Editing an antibody Fv against a cyanobacterial ferredoxin-type protein

The target was a 2Fe-2S ferredoxin-type domain-containing protein from Cyanobacteriota: MMIIQVRFLPDDITIEAQPGEPMLEVAKRAGISIPTGCLMGSCHACEVELEDGTPICACISAIPPGSQSITISLYTDLGW

The starting Fv, with heavy (H:) and light (L:) chains each numbered sequentially: VH: QVQLQESGPGLVKPSETLSLTCTVSGFSVSDANNHWVRQAPGKGLEWLGVINSSGNTNYNTPFTSRLTISVDTSKNQFSLKLSSVTAADTAVYYCARTGRYHHWHWGQGTLVTVSS VL: EIVLTQSPDFQSVTPKEKVTITCRASQSLKALLHWYQQKPDQSPKLLIKHYTILESGIPSRFSGSGSGTDFTLTINSLEAEDAATYYCQQSYTLPLTFGQGTKLEIK

Predicted structure:
């Protein structure tokens, strides 16, 4: 009943999750590797961006309630 | 708020070097990837190259021998030099910026005409 | 180099019609396909990023769909102000490339 569709960008992978699941565990289930560092939200290694442009630290975040779907964009070092 | 503005001569003679500068405001030029894109009159968009936040460049294949993109951090600017121009290089030149998460910002463009 | 092929090159349309524009990539792009609108004498304006996400301030009559190599921009109920040239652009690999453009005119 409480199933949220979580879309990870840019890989374009969608996976089902429940509200309150740790975001890193949902990403891991989807085969998505989110870089980590301090695991305390201070180093920004795990920074991702929500659909509205809000940056969050994935390592200390859970899947929020209230939507049928959310989109999470990984920070990309363009390397170009 | 982020703004980019192209500047430089609007007329360049054949065989000379086209030189343009993009002035960036609202953020540091070294905190993003800085691109040049052009559009010949009545034609589509053509990506020319990029200088990344580490100062490394990548140029579209047809331009590798003629194109130089550089940065001047003291003026918060990045620049284009295209040598040995011909009439085929007549175009509107845009500077553009990408940061993380693929957010793009574009300048207004400047027309450069290559003519005797 | 990734080639993006748009269809059609040109379309003359009646206001309030539904318009579809396609972009086919020479290889899979994942979600790294974006749509731009360009009106005469203006810079390109980002409409849709990651082929489905509307940029802030873009009317909801614009939408994007697709998968992998085949992408579609849809305008539901065309407005006169939507007359423009539309480009797809990939950011999957260098060199960055654009489709050849689709020009929409109002009948």
């Amino acid at each position: 009943m409480m199933i949220i569709q979580v879309r990870f960008l840019p890989d374009d992978i969608t996976i089902e999750a429940q509200p309150g699941e740790p975001m890193l565990e949902v990403a891991k289930r989807a085969g998505i590797s989110i870089p980590t560092g301090c695991l305390m939200g201070s180093c920004h290694a795990c920074e991702v961006e929500l659909e509205d442009g809000t940056p969050i630290c994935a390592c200390i975040s859970a899947i929020p309630p209230g939507s049928q779907s959310i989109t999470i964009s990984l920070y990309t070092d363009l390397g170009w | 708020q982020v703004q980019l503005q192209e500047s430089g001569p609007g007329l360049v003679k054949p065989s000379e070097t086209l030189s343009l500068t993009c002035t960036v405001s609202g953020f540091s030029v070294s905190d993003a990837n800085n691109h040049w894109v052009r559009q010949a009159p009545g034609k589509g968009l053509e990506w020319l190259g990029v200088i990344n936040s580490s100062g490394n460049t990548n140029y579209n294949t047809p331009f590798t021998s003629r194109l130089t993109i550089s940065v001047d951090t003291s003026k918060n600017q990045f620049s284009l030099k295209l040598s040995s121009v011909t009439a085929a290089d007549t175009a509107v030149y845009y500077c553009a910026r990408t940061g993380r998460y693929h957010h793009w910002h574009w300048g207004q463009g400047t027309l450069v005409t290559v003519s005797s | 180099e990734i080639v993006l092929t748009q269809s059609p090159d040109f379309q003359s349309v009646t206001p309030k019609e539904k318009v579809t524009i396609t972009c086919r990539a020479s290889q899979s792009l994942k979600a790294l396909l974006h749509w731009y609108q360009q009106k005469p004498d203006q810079s390109p304006k980002l409409l849709i990023k990651h082929y489905t996400i509307l940029e802030s301030g873009i009317p909801s009559r614009f939408s994007g769909s697709g998968s992998g190599t085949d992408f579609t921009l849809t305008i539901n109920s065309l407005e006169a102000e939507d007359a423009a040239t539309y480009y797809c652009q990939q950011s999957y690999t260098l060199p960055l490339t654009f489709g050849q453009g689709t020009k929409l005119e109002i009948k």

All structures and effects on binding described here were computed, and none was measured.

The first mutant carried L:Thr52Trp in CDR-L2, where the threonine hydrogen-bonded to Arg7 of the target (target residues take no prefix). The calculation strongly disfavored it, and the starting design remained the template. No reliable complex emerged, so there were no new contacts to inspect, but an indole may have been too bulky for this small polar site.

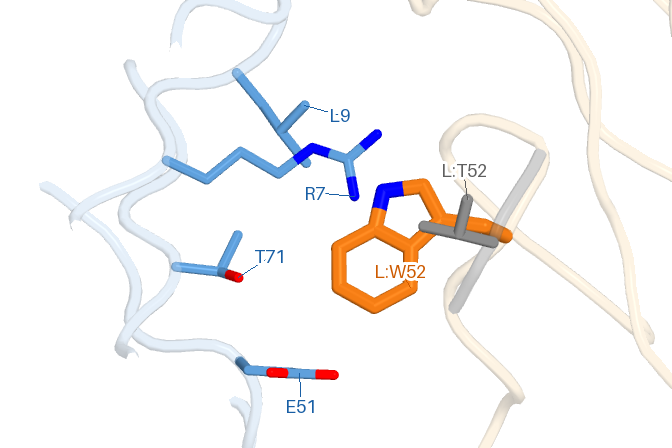
L:Thr52Trp near Arg7, Leu9, Glu51 and Thr71, with the old side chain gray, the new one orange and target residues blue. Dashes in these pictures mark polar contacts in a single prediction; the description keeps to bonds found in a majority of the models.

H:Asn58Lys changed a CDR-H2 residue that only grazed Trp80. This edit was expected to enhance affinity, and the mutant became the template. The lysine packed against Trp80, probably because its long methylene chain could reach the indole. L:Leu94 also gained contact with Leu78, although H:His35 left Trp80, H:His102 left Leu78, and H:Asn52 lost its hydrogen bond to the Trp80 backbone.

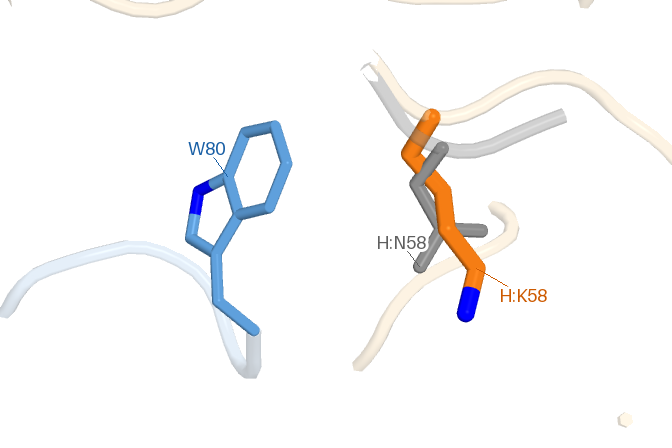
H:Asn58Lys beside Trp80.

Next, H:Asn33Asp was paired with H:Tyr101Phe. The CDR-H1 asparagine rested on Leu78, while the CDR-H3 tyrosine hydrogen-bonded to the Glu47 backbone and lay across Val48, Glu49, Ser73, Leu74 and Tyr75. Predicted affinity hardly moved, and neither edit was kept. The aspartate still touched Leu78, and the phenylalanine covered the same patch, now packing against Glu47, which suggested that the ring mattered more than its hydroxyl.

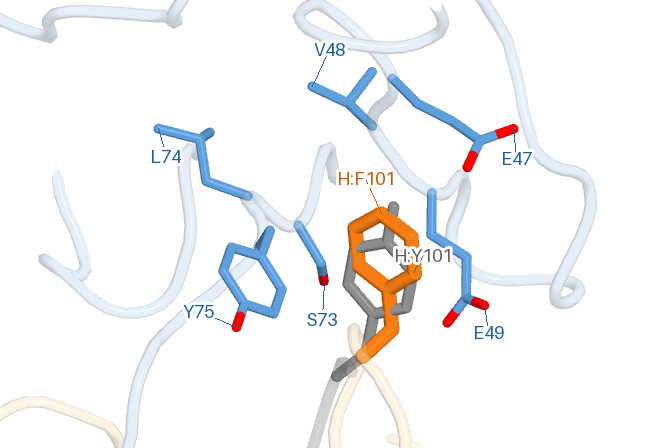
H:Tyr101Phe against Glu47 to Glu49 and Ser73 to Tyr75.

A triple mutant combined H:Arg100His, L:Tyr51Arg and L:Thr52Glu. The original arginine formed a salt bridge with Glu47 and leaned on Tyr75; the tyrosine and threonine hydrogen-bonded to Asp12 and Arg7, respectively. The set was disfavored by the calculation. L:Arg51 and L:Glu52 made salt bridges to those same partners, but L:Arg51 also sat near the positive Arg7, and H:His100 kept only Tyr75. Repulsion and the lost Glu47 bridge may have outweighed the new ion pairs.

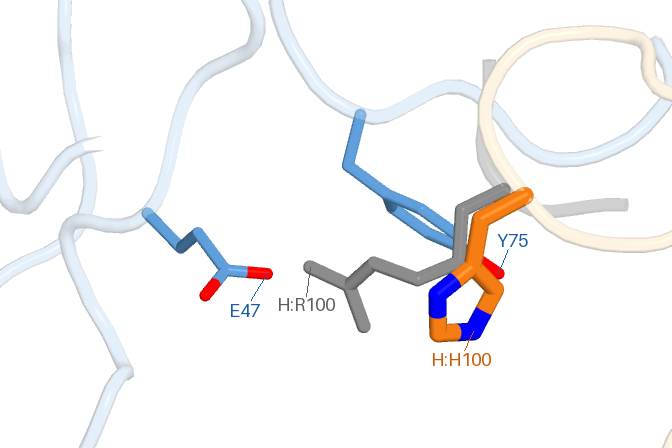
H:Arg100His with Glu47 and Tyr75.

H:Lys58Arg exchanged the lysine lying against Trp80 for another long cation. The calculation showed no real preference, so lysine stayed. Arginine also packed on the indole, and either side chain apparently had sufficient reach.

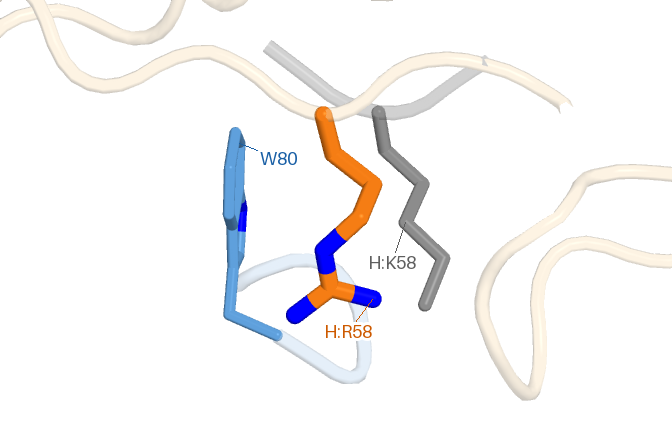
H:Lys58Arg next to Trp80.

In CDR-L2, L:Ile53Phe enlarged a residue in contact with Glu51. It was expected to reduce affinity. The ring still met Glu51, and new hydrogen bonds to the target backbone appeared elsewhere, but H:Asn33 lost Leu78 and H:Tyr101 lost Ser73. Accommodating the ring may have shifted the Fv, though these mixed changes gave no clear explanation.

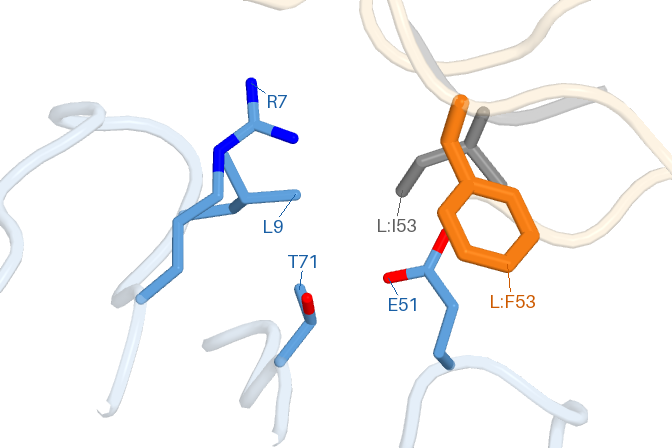
L:Ile53Phe among Arg7, Leu9, Glu51 and Thr71.

L:Ala31Asn altered a CDR-L1 alanine that nestled against Pro10 and Asp12 and shared a main-chain hydrogen bond with Pro10. This mutant was heavily disfavored, and the calculation could not place it on the target with confidence. With the two backbones so close, there was probably little room for more than a methyl group.

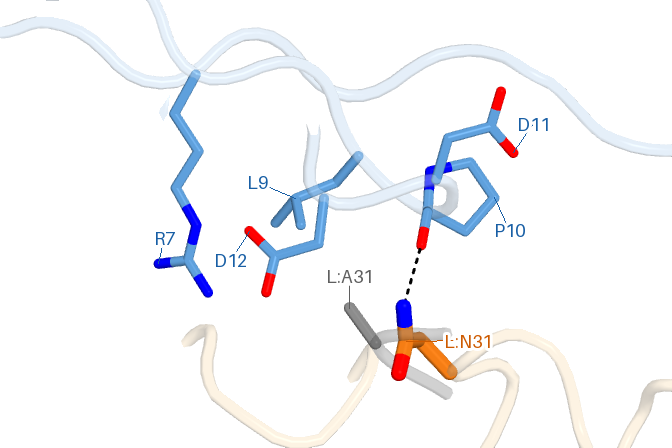
L:Ala31Asn beside Arg7 and Leu9 to Asp12.

H:Asn33Ser and H:Lys58Ile together replaced residues touching Leu78 and Trp80, respectively. Reduced affinity was predicted. Isoleucine stayed on Trp80, but serine scarcely reached Leu78, L:Leu94 lost that leucine too, and H:Tyr101 gave up its hydrogen bond. Looser packing around Leu78 was a plausible cause, although the edits could not be judged separately.

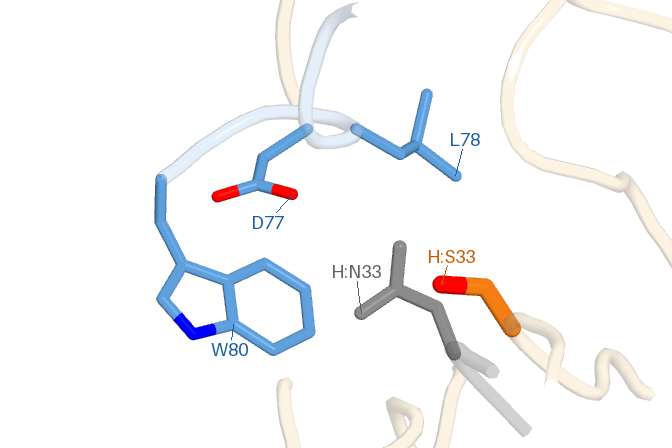
H:Asn33Ser near Asp77, Leu78 and Trp80.

Another mutant brought together H:Arg100Met, L:Ala31Tyr and L:Tyr51His, at positions that supplied the Glu47 salt bridge, the main-chain bond to Pro10 and a hydrogen bond to Asp12. It was expected to reduce affinity sharply. No dependable binding geometry was found. Crowding at L:31 would fit the earlier asparagine result, but the other edits may have contributed.

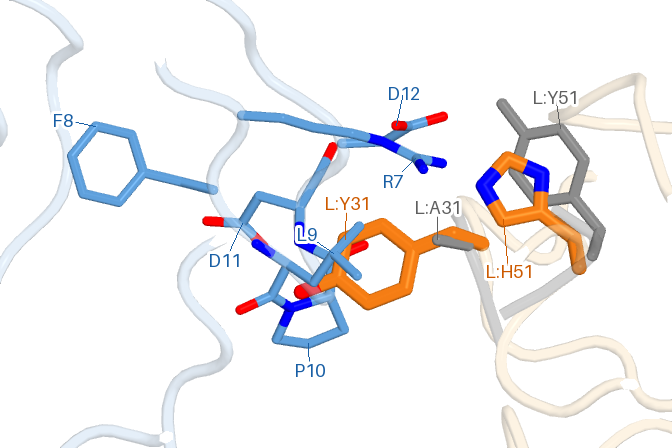
L:Ala31Tyr and L:Tyr51His, overlaid on the template's pose, with Arg7 to Asp12.

L:Leu32Gly and L:His50Gln changed side chains that covered Pro10 and Leu9, respectively. The calculation disfavored the pair. Glutamine retained Leu9 and added a hydrogen bond to Ser73, whereas glycine made no lasting contact and neighboring L:Ala31 slipped off Asp12. Losing a hydrophobic partner for the proline, perhaps with a more flexible loop, may have cost more than the new bond returned.

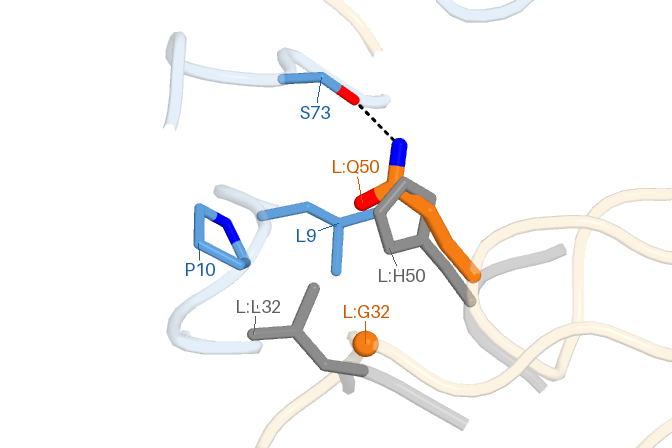
L:His50Gln and L:Leu32Gly with Leu9, Pro10 and Ser73.

L:Lys30Tyr put an aromatic ring where CDR-L1 had a salt bridge to Asp11. Affinity was expected to fall. The tyrosine merely brushed Pro10 and Asp11, and although L:Lys49 gained a bridge to Glu49, that evidently did not compensate. This acidic turn seemed better suited to a positive partner.

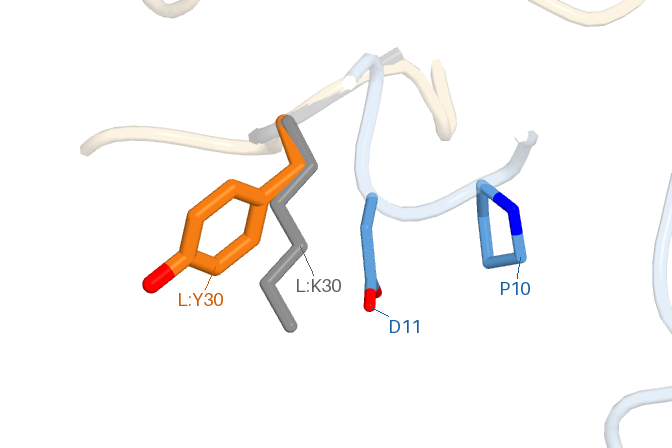
L:Lys30Tyr beside Pro10 and Asp11.

H:Tyr101Phe then returned, accompanied by L:Ser91Thr in CDR-L3. The tyrosine lay across the target's strands, bonded to the Glu47 backbone, and the serine was only marginally in reach of Leu78. This combination was favored by the calculation and became the template. Phenylalanine again traded the hydrogen bond for packing, threonine remained at the fringe of Leu78, and L:Lys49 and L:Ile53 picked up Glu49 and Leu9. Those gains had also appeared in the earlier, neutral phenylalanine mutant, so the contacts did not explain the difference, and neither edit could take sole credit.

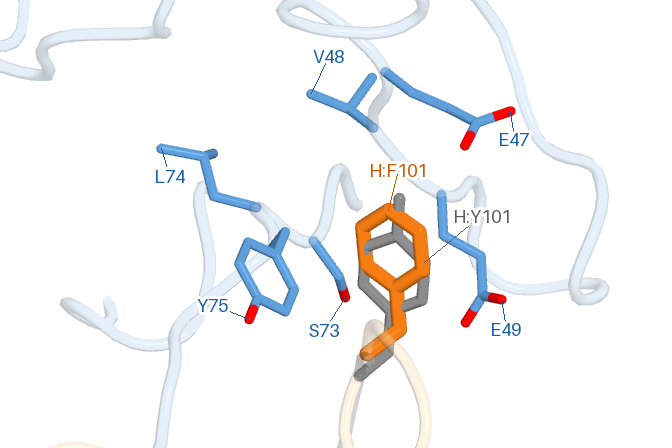
H:Tyr101Phe over Glu47, Val48, Glu49, Ser73, Leu74 and Tyr75.

H:His103Lys, L:Tyr92Leu and L:Thr93Asn replaced a histidine hydrogen-bonded to Glu49 and two CDR-L3 residues that skimmed Gly79. Expected affinity was essentially unchanged, and the template stood. Lysine formed a salt bridge with Glu49, while the light-chain positions stayed peripheral. One polar contact to the carboxylate had probably just substituted for another.

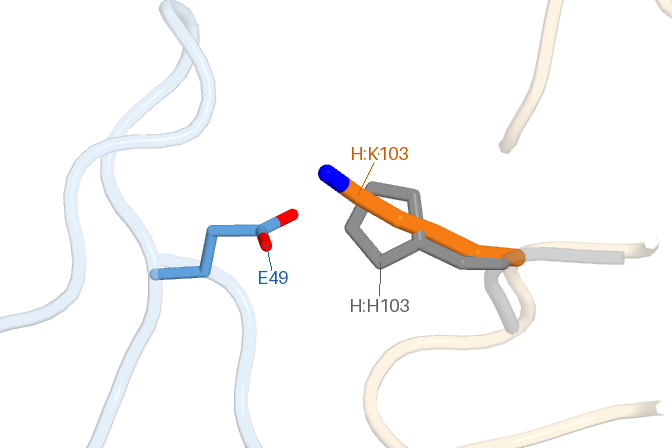
H:His103Lys facing Glu49.

The framework edit L:Lys49Ser removed a lysine that was paired with Glu49. The calculation was indifferent, and the edit was not retained. Serine made no persistent contact, while H:His102 gained a hydrogen bond to the Thr76 backbone. The bridge seemed dispensable, perhaps because H:His103 already engaged that glutamate.

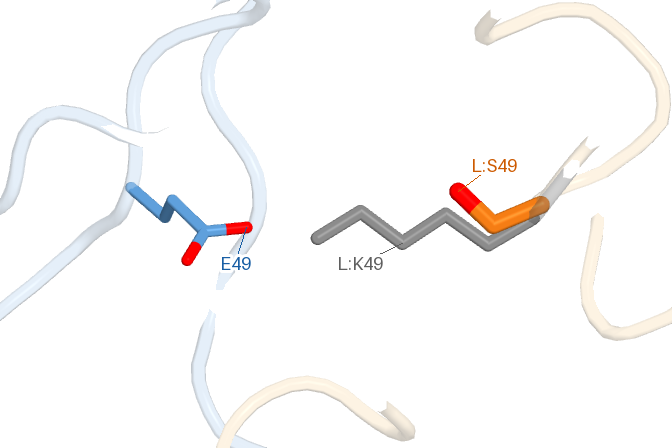
L:Lys49Ser near Glu49.

H:Asn33Thr, H:His102Gln and L:Leu94Met all faced the target's C-terminal tail. The asparagine hydrogen-bonded to Asp77 and touched Leu78, the histidine hydrogen-bonded to Thr76, and the leucine spanned Leu78 to Trp80. Together the edits were expected to enhance affinity, and all entered the template. Threonine packed against Leu78, glutamine against Thr76, and methionine against Leu78 and Trp80, which H:Asn56 now also reached. Since both hydrogen bonds disappeared, a better steric fit around the tail was the likelier reason, though no edit was tested alone.

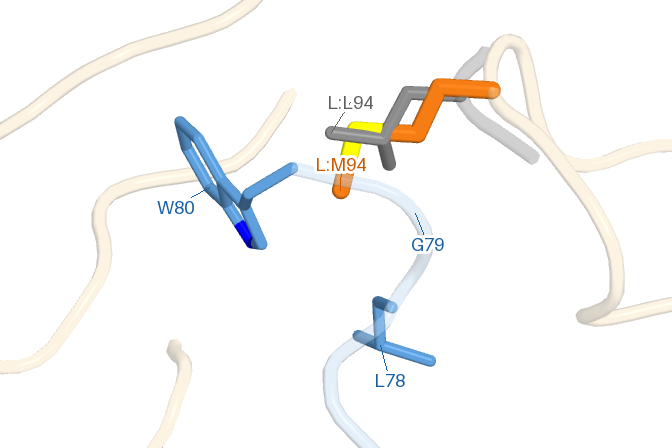
L:Leu94Met with Leu78, Gly79 and Trp80.

H:Gly55Arg was combined with H:Arg100Lys. The CDR-H2 glycine had no regular partner; the arginine in this template lay on Tyr75 and made a main-chain hydrogen bond with Thr76, but no longer bridged to Glu47. The mutant was neither favored nor disfavored and was set aside. H:Arg55 stayed clear of the target, while H:Lys100 kept the existing contacts and restored the bridge, to no evident benefit.

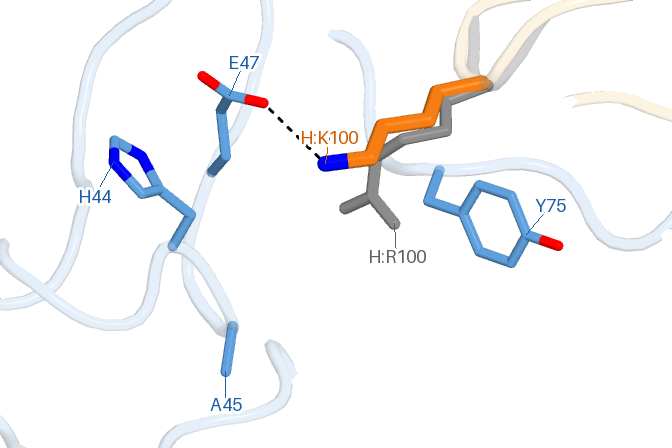
H:Arg100Lys among His44, Ala45, Glu47 and Tyr75.

L:Thr91Arg replaced a threonine that by now packed against Leu78. The calculation disfavored this edit. Arginine touched the same leucine and nothing else changed, so the contacts offered no explanation, but confining a large charged group beside a hydrophobic side chain could have been costly.

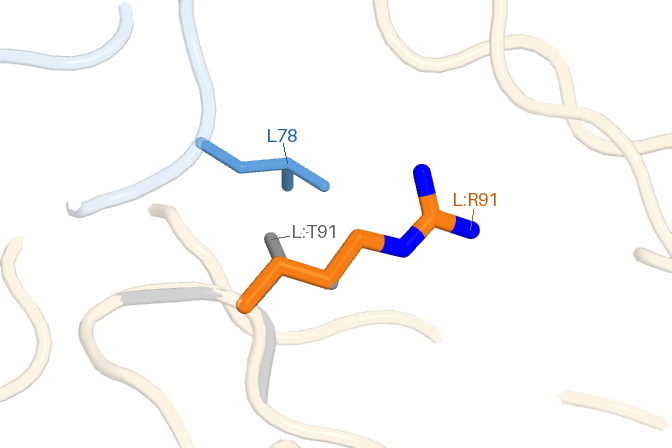
L:Thr91Arg beside Leu78.

H:Arg100Lys was also made alone, at the arginine contacting Tyr75 and the Thr76 backbone. It left predicted affinity about where it was, and arginine was kept. The Glu47 bridge formed again, and L:Leu32 reached Thr76. The ion pair may have done little more than repay the cost of stripping water from its charges.

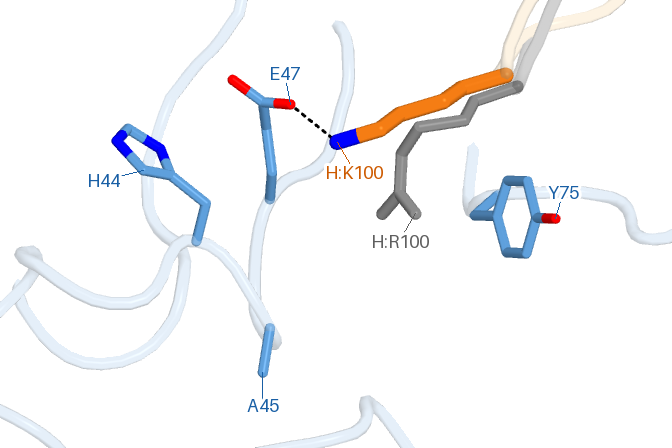
H:Arg100Lys with His44, Ala45, Glu47 and Tyr75.

The best design overall carried H:Asn33Thr, H:Asn58Lys, H:Tyr101Phe, H:His102Gln, L:Ser91Thr and L:Leu94Met. The calculation favored it greatly over the start, although its predicted interface was only moderately confident.

Its sequence was: VH: QVQLQESGPGLVKPSETLSLTCTVSGFSVSDATNHWVRQAPGKGLEWLGVINSSGNTKYNTPFTSRLTISVDTSKNQFSLKLSSVTAADTAVYYCARTGRFQHWHWGQGTLVTVSS VL: EIVLTQSPDFQSVTPKEKVTITCRASQSLKALLHWYQQKPDQSPKLLIKHYTILESGIPSRFSGSGSGTDFTLTINSLEAEDAATYYCQQTYTMPLTFGQGTKLEIK

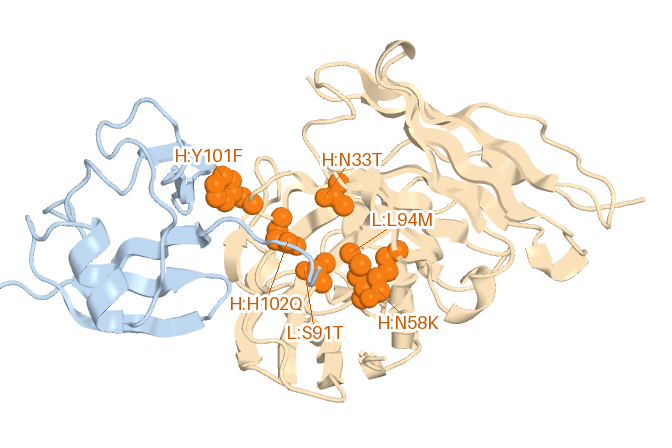
The final complex, with the target pale blue, the Fv pale orange and side chains that differ from the start as orange spheres.

Taken together, the predictions favored a binder that enclosed the target's hydrophobic tail residues, Leu78 and Trp80. A long side chain at H:58, lysine or arginine, suited Trp80, and this was the only gain traced to a single position. H:Thr33, H:Gln102 and L:Met94 were favored as a group, and threonine suited L:91 better than arginine. Across the target's strands, the favored designs placed an aromatic ring at H:101, with no apparent need for a hydroxyl, flanked by arginine or lysine at H:100 against Tyr75 and a polar partner for Glu49 at H:103.

Along Arg7 to Asp12, the predictions favored keeping the original light-chain residues: positive L:Lys30 for Asp11, small L:Ala31 and hydrophobic L:Leu32 for Pro10, and hydrogen-bonding L:Tyr51 and L:Thr52 for Asp12 and Arg7. The clearest things to avoid were larger residues at L:31 and tryptophan at L:52, followed by aromatic replacements at L:30 and L:53. Extra salt bridges to Glu47 or Glu49 brought no predicted advantage, suggesting that close fit mattered more on this surface than additional charge pairs.